The surface that this nanobody covers on UPF0225 protein NCTC13184_06158, from Actinomycetes, has two kinds of terrain. One is a largely aromatic patch assembled from helix and strand side chains. The other is a loop in which neighbouring arginines lead into a run of aliphatic residues.

The target sequence is: MADTFPERPDDTDRCPCGSGDEFGQCCGPRLDGTRPAPTAEALMRSRYTAFAVGDRDYLLRTWHPRTRPRRLVLDPAQRWISLQVFGTEAGGLFDDTGVVEFRATYRYDGRRGVLSECSRFARVDGRWVYVDGDIES

The starting nanobody is: EVQLVESGGGVVQPGRSLRLSCAASGFTISNALLSWVRQAPGKGLEWIGDITDEGDTDYNPSLKSLVTISRDDSTNTLYLQMNSLRAEDTAIYYCAKRGLGFNGKADLWGKGTLVTVSS

Computed backbone of the complex, before any changes:
């Protein structure tokens, strides 16, 4: 049978996104909707955390409507280990678009894998959302 | 190594049925979103349908009455059943694993298996 996702972090745990902050001071409020991501990078980090804990609803509601998939399946066997953000283009507090370039490592059934993506973000109704991205090999 | 390998293609007469197989290795198909896609000669890719980790299927509306996607978790194999085949169904048929990266697109494709519908 398929494994289950890790339990949601406690607010005092290190945030899975690797920011160095506690979950409750970083991605937690993004996921629960109390403090939406203020920048494209903050959104990207929160979406990484959502992938890691299996929060499908957050991923879908932070996806641009034109690019959102009809179905989203998150595989609990893909265990996310770390995230490194390489850089950003725009995506600040007063920008309407942004690009975030990152590398995320994962373990799949005991084997390491790497996801590198150049992700594009935009504001829709004042909120940052994921548009699409190019996966680098 | 993570792979998808299609089989079961060949020449078939119009009106007949054909079942294609897609053997997966290096991952468990019941944890994945899997798709069948085809490409007719000189055409772009055409989505046929998906099957989720829970076994729910979704189909291209234009093909829905002609195709059925299923899987066998014990053999780690995805299937495409095609009925009432027509010359226009001639294509290379691919299975794909829709990626679990952040963009939601397919990240693994098979080599394809050719189906030729000819009298």
């Amino acid at each position: 049978m398929a494994d289950t996702f890790p339990e949601r972090p406690d607010d005092t745990d290190r945030c899975p996104c690797g920011s160095g902050d506690e979950f409750g001071q970083c991605c937690g409020p993004r996921l629960d909707g109390t403090r939406p991501a203020p920048t494209a990078e903050a959104l990207m980090r929160s979406r990484y955390t959502a992938f890691a804990v299996g929060d499908r609803d957050y991923l879908l509601r932070t996806w641009h409507p034109r690019t959102r998939p009809r179905r989203l399946v998150l595989d609990p066997a893909q265990r996310w280990i770390s995230l490194q953000v390489f850089g950003t283009e725009a995506g600040g507090l007063f920008d309407d678009t942004g690009v975030v370039e990152f590398r995320a490592t994962y373990r799949y059934d005991g084997r390491r894998g790497v996801l590198s993506e150049c992700s594009r973000f935009a504001r829709v109704d004042g909120r940052w959302v994921y548009v699409d991205g190019d996966i680098e090999s | 190594e993570v792979q998808l390998v299609e089989s079961g293609g060949g020449v078939v007469q119009p009106g007949r049925s054909l079942r294609l197989s897609c053997a997966a290795s290096g991952f468990t198909i019941s944890n994945a979103l899997l798709s069948w896609v085809r490409q007719a000669p000189g055409k772009g890719l055409e989505w046929i349908g998906d099957i989720t980790d829970e076994g729910d299927t979704d189909y291209n509306p234009s093909l829905k009455s002609l195709v059925t996607i299923s899987r066998d978790d014990s053999t780690n194999t995805l299937y495409l059943q095609m009925n009432s085949l027509r010359a226009e169904d001639t294509a290379i048929y691919y299975c794909a694993k829709r990626g679990l990266g952040f963009n939601g697109k397919a990240d693994l494709w098979g080599k394809g298996t050719l189906v030729t519908v000819s009298s």

All structures and binding effects described here are predicted by computation, and none has been measured. Residues are numbered sequentially along each chain, without an antibody numbering scheme.

In the starting model, the binder's CDR3 sets F102 against the target's aromatic patch, while binder N103 rests on target I135 and hydrogen-bonds to the backbone of target G133. CDR1 and CDR2 cover the loop, where binder D56 and D58 form salt bridges with target R71 and R70, respectively. Each mutant is made from the template, meaning the best design so far, and is compared with it. Mutations are always in the binder.

G104S, in CDR3, comes out behind in the prediction. The glycine only grazes target W63, and with serine the nanobody can no longer be placed reliably on the target. Glycine may be needed for its small size or for a backbone angle that other residues resist.

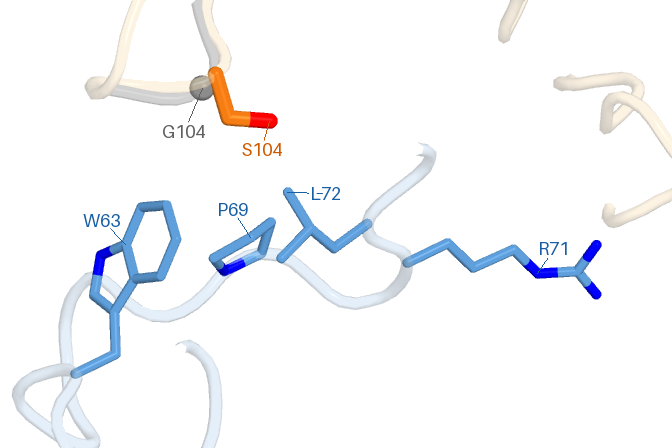
G104S near target W63, P69, R71 and L72, with the old side chain gray, the new one orange and target residues blue, as in every close-up. Each close-up shows one of several predicted models, with close polar atoms joined by dashes; a bond that most other predictions lack is treated as absent in the text.

F102W falls far behind the template. The binder's CDR3 phenylalanine nestles among target Y48, F51, W80, F102 and L115, whereas the tryptophan mutant has no dependable binding mode. Both side chains are aromatic, so the likely difficulty is fitting the larger indole into this pocket.

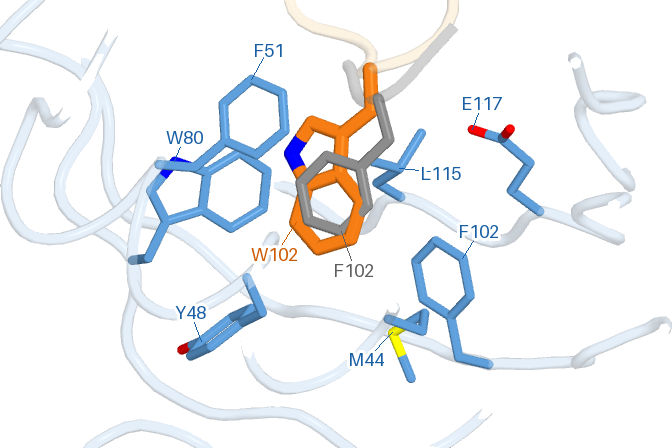
F102W among target Y48, F51, W80, F102 and L115.

With L100F, the design comes out far ahead in the prediction and becomes the template. Leucine at this CDR3 position leans on target Q78. Phenylalanine lies against target Y108 and makes a backbone hydrogen bond with Q78, while binder N31 gains a hydrogen bond to target D75. The flat ring plausibly seats CDR3 so that nearby polar groups line up as well.

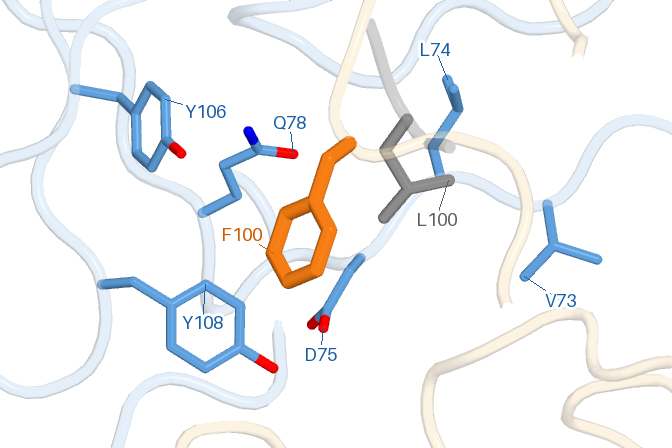
L100F beside target D75, Q78, Y106 and Y108.

F102I puts the design far behind. The ring's contacts in the target's aromatic pocket give way to a complex that cannot be modelled with confidence. Isoleucine is hydrophobic but shorter and branched, and together with the tryptophan result this suggests that the pocket selects for the size and shape of a phenyl ring.

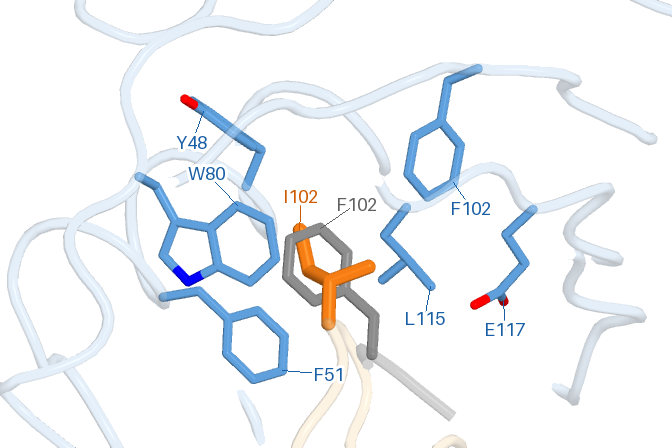
F102I with target Y48, F51, W80, F102 and L115 around it.

The F100M mutant ranks behind the template. Methionine keeps the backbone hydrogen bond to target Q78 and touches target Q78, Y106 and Y108, and binder W47, T52 and R98 add contacts along the target loop. These gains do not explain the outcome, although a flexible chain may cost more to hold in place than a rigid ring.

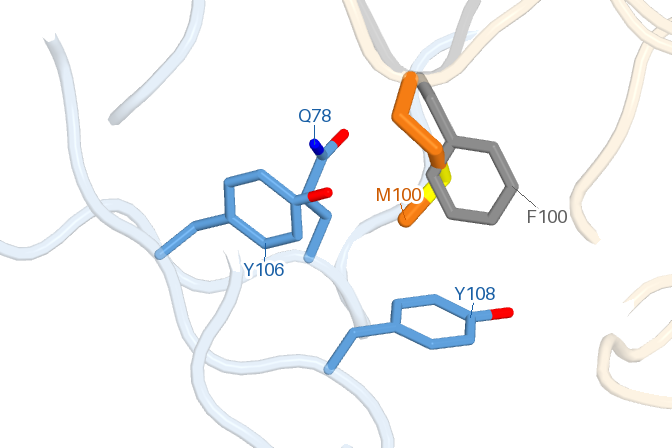
F100M next to target Q78, Y106 and Y108.

In CDR1, F27W comes out far behind in the prediction. The template's F27 shares target Y108 with binder F100. Tryptophan finds no lasting contact with the target, and the backbone hydrogen bond between F100 and target Q78 disappears. The bulkier ring seems to disturb an arrangement that involves both CDRs.

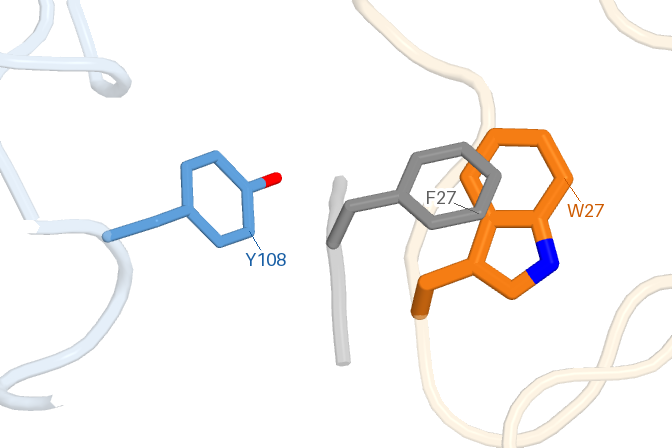
F27W and target Y108.

F100Y also lands far behind. Tyrosine touches target Q78 but gives up phenylalanine's backbone hydrogen bond to that residue and its contact with target Y108. The added hydroxyl needs room and a polar partner, and it may push the ring out of position.

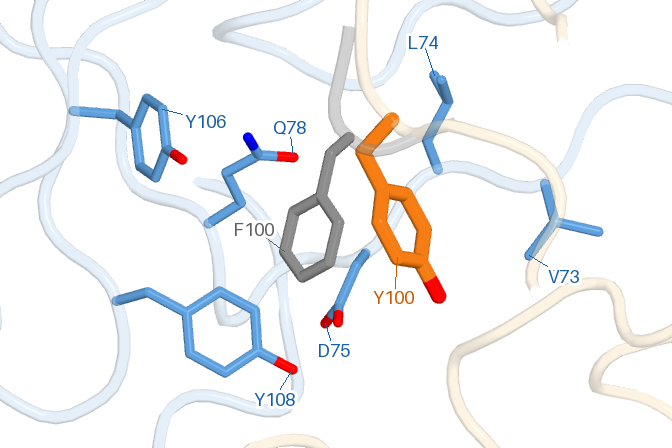
F100Y alongside target D75, Q78, Y106 and Y108.

The prediction puts A106L ahead, and the mutation is carried forward. Neither alanine nor leucine at this CDR3 position stays in contact with the target. Elsewhere, binder D50 gains salt bridges to target R70 and R71, and binder T52 meets target V73. The effect appears indirect, perhaps through firmer packing within the nanobody, but the contacts do not reveal how it is transmitted.

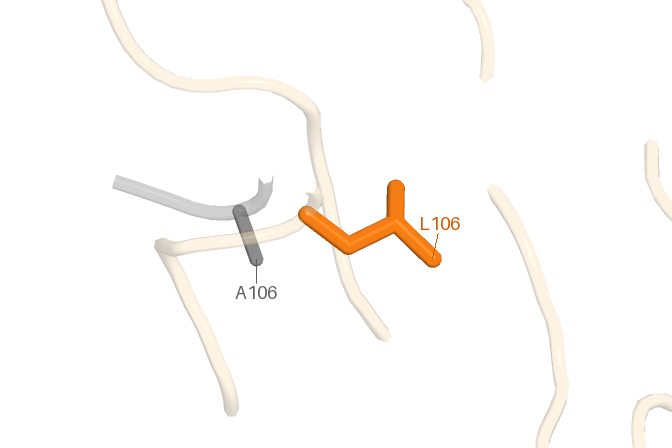
A106L, with no target residue near enough to be drawn.

G101I leaves the design far behind the new template. This CDR3 glycine brushes target F51, L115 and I135, and the isoleucine mutant yields no trustworthy placement. A branched side chain directly before binder F102 probably crowds the mouth of the pocket or strains the binder's loop.

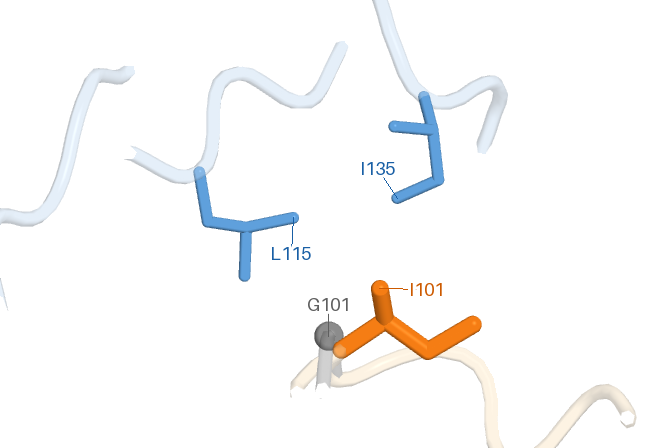
G101I near target L115 and I135.

T52W, in CDR2, comes out behind. Tryptophan touches target R71 and V73 just as threonine does, but binder D50 loses its salt bridges to target R70 and R71, and binder D56 loses its backbone hydrogen bond with R71. The extra bulk apparently displaces polar pairings without reaching a new partner.

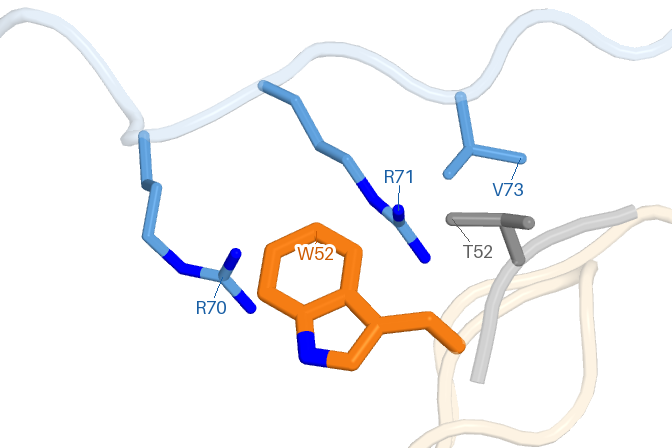
T52W against target R70, R71 and V73.

D53N is about level with the template, which stays as it is. Aspartate and asparagine at this CDR2 position both rest on target V73. They are similar in shape, and a valine offers no charge to pair with, so the acid's charge seems to matter little.

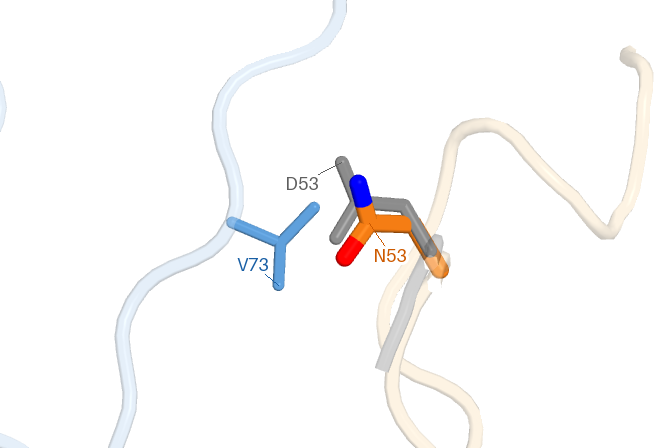
D53N beside target V73.

R98Q comes out ahead in the prediction and joins the template. Arginine at this CDR3 position lies against target L72. Glutamine keeps that contact and adds hydrogen bonds to the backbone of target R71 and V73, although binder F100 loses a contact with target Y106. An amide can both donate and accept hydrogen bonds, which suits an exposed stretch of main chain. Removing a positive charge near the target's arginines may also help.

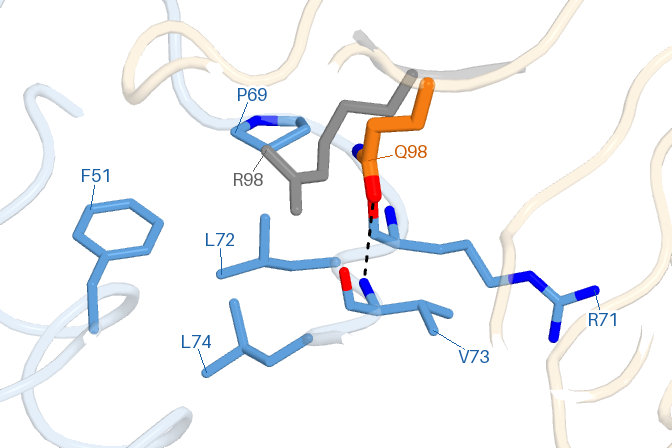
R98Q along target P69, R71, L72, V73 and L74.

With L33W, in CDR1, the design drops far behind. Leucine sits on target R71 and V73, and tryptophan extends that footprint to R70. However, binder D56 loses both its salt bridge and its backbone hydrogen bond with R71, and binder T52 parts from V73. The indole may wedge CDR2 away from the target loop.

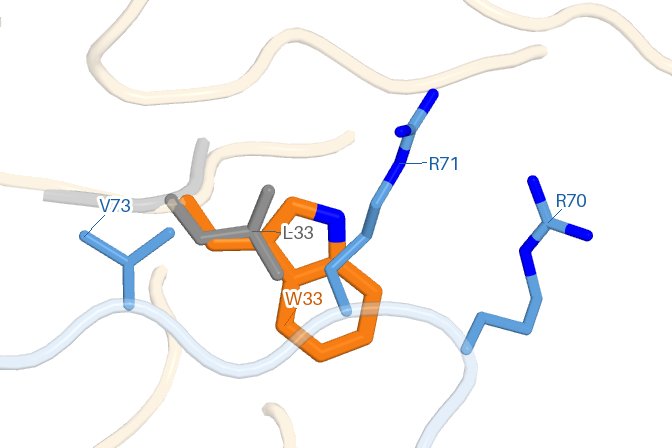
L33W with target R70, R71 and V73.

Q98W is far behind in the prediction. Glutamine's hydrogen bonds to the backbone of target R71 and V73 and its contact with L72 are replaced by an uncertain binding mode. Tryptophan cannot reproduce the amide's pairing of donor and acceptor, and it is probably too broad for the site.

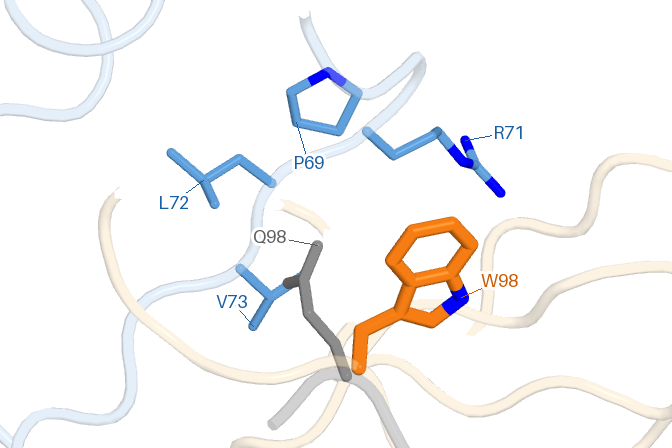
Q98W, laid onto the template's pose, near target P69, R71, L72 and V73.

A32S makes little difference to the prediction and is not kept. The CDR1 alanine makes only glancing contact with target V73, and serine just as lightly skims V73 and D75. The position seems peripheral enough to accept either small side chain.

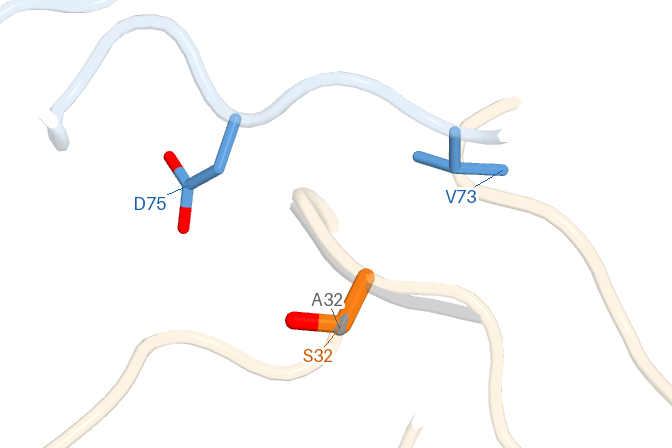
A32S near target V73 and D75.

D58W comes out roughly even, leaving the template unchanged. This CDR2 position trades a salt bridge with target R70 for packing against target R71. Binder T52 also loses its contacts with R71 and V73, and binder D56 its backbone hydrogen bond with R71. An indole can lie favorably against arginine, which may offset these losses.

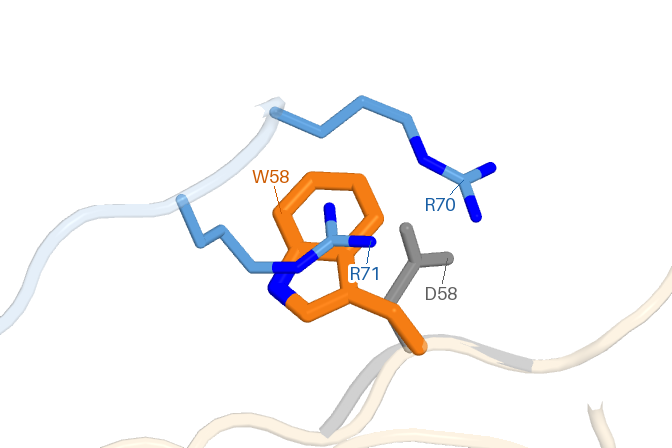
D58W next to target R70 and R71.

L33I trails the template in the prediction. Isoleucine retains leucine's contacts with target R71 and V73 and adds L72. Meanwhile binder Q98 loses its packing against L72, binder T52 leaves V73, and binder D56 loses its salt bridge to R71. Moving the branch closer to the backbone appears to unsettle the neighbouring residues.

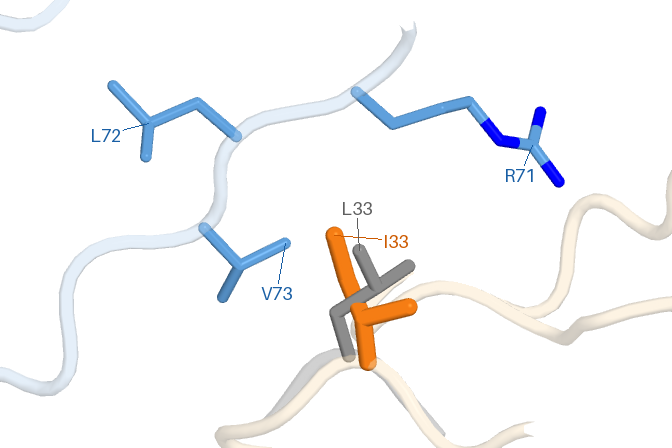
L33I against target R71, L72 and V73.

L33V likewise comes out behind. Valine still reaches target R71 and V73, but binder T52 no longer touches V73. That loss is an incomplete explanation, since D58W shares it and holds level. Valine and isoleucine both branch at the beta carbon, so leucine's more distant branch may simply fit this surface better.

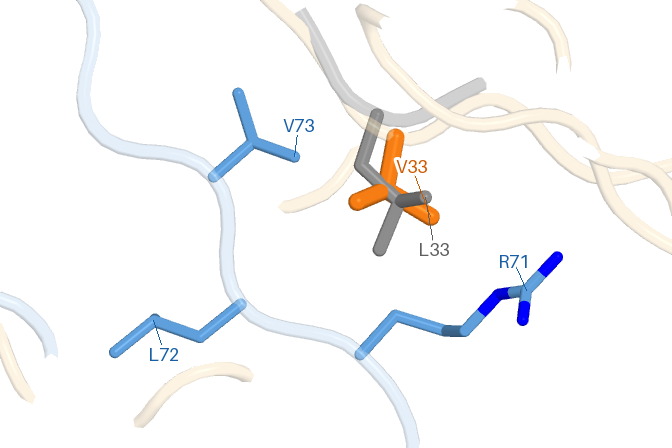
L33V beside target R71, L72 and V73.

The best design of the series is R98Q+L100F+A106L, which comes out far ahead of the starting nanobody in the prediction and has a confidently modelled interface.

Its sequence is: EVQLVESGGGVVQPGRSLRLSCAASGFTISNALLSWVRQAPGKGLEWIGDITDEGDTDYNPSLKSLVTISRDDSTNTLYLQMNSLRAEDTAIYYCAKQGFGFNGKLDLWGKGTLVTVSS

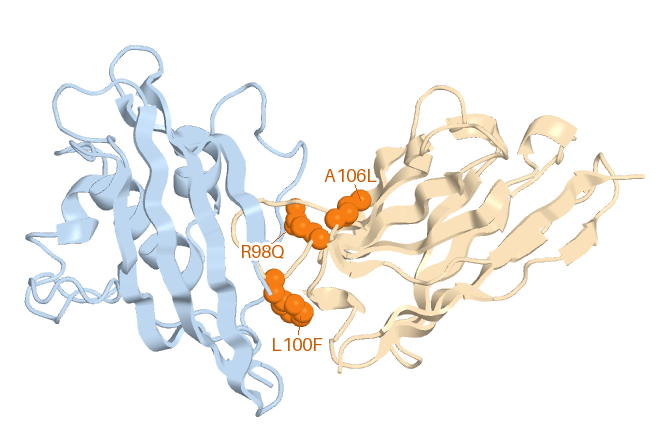
The whole final complex, with the target pale blue, the binder pale orange and the side chains that differ from the start shown as orange spheres.

Against this target, the predictions favor phenylalanine at the binder's aromatic anchors: F102 in the pocket lined by target Y48, F51, W80, F102 and L115, and F27 and F100 against target Y108, with F100 also making a backbone hydrogen bond with target Q78. Along the target loop they favor a neutral amide at binder position 98 to pair with the main chain, leucine at 33 and a compact residue at 52. Binder D50 and D56 complement the target's arginines, and leucine at binder position 106 appears to give indirect support. Binder positions 32, 53 and 58 tolerate the substitutions tried.

The predictions disfavor replacing the binder's glycines at 101 and 104, beta branching at 33 or 102, a hydroxyl on the ring at 100, and tryptophan at 27, 33, 52, 98 or 102. Touching more of the target is not enough, and the best predicted binding comes from side chains that fit their own site while leaving the surrounding hydrogen bonds and salt bridges in place.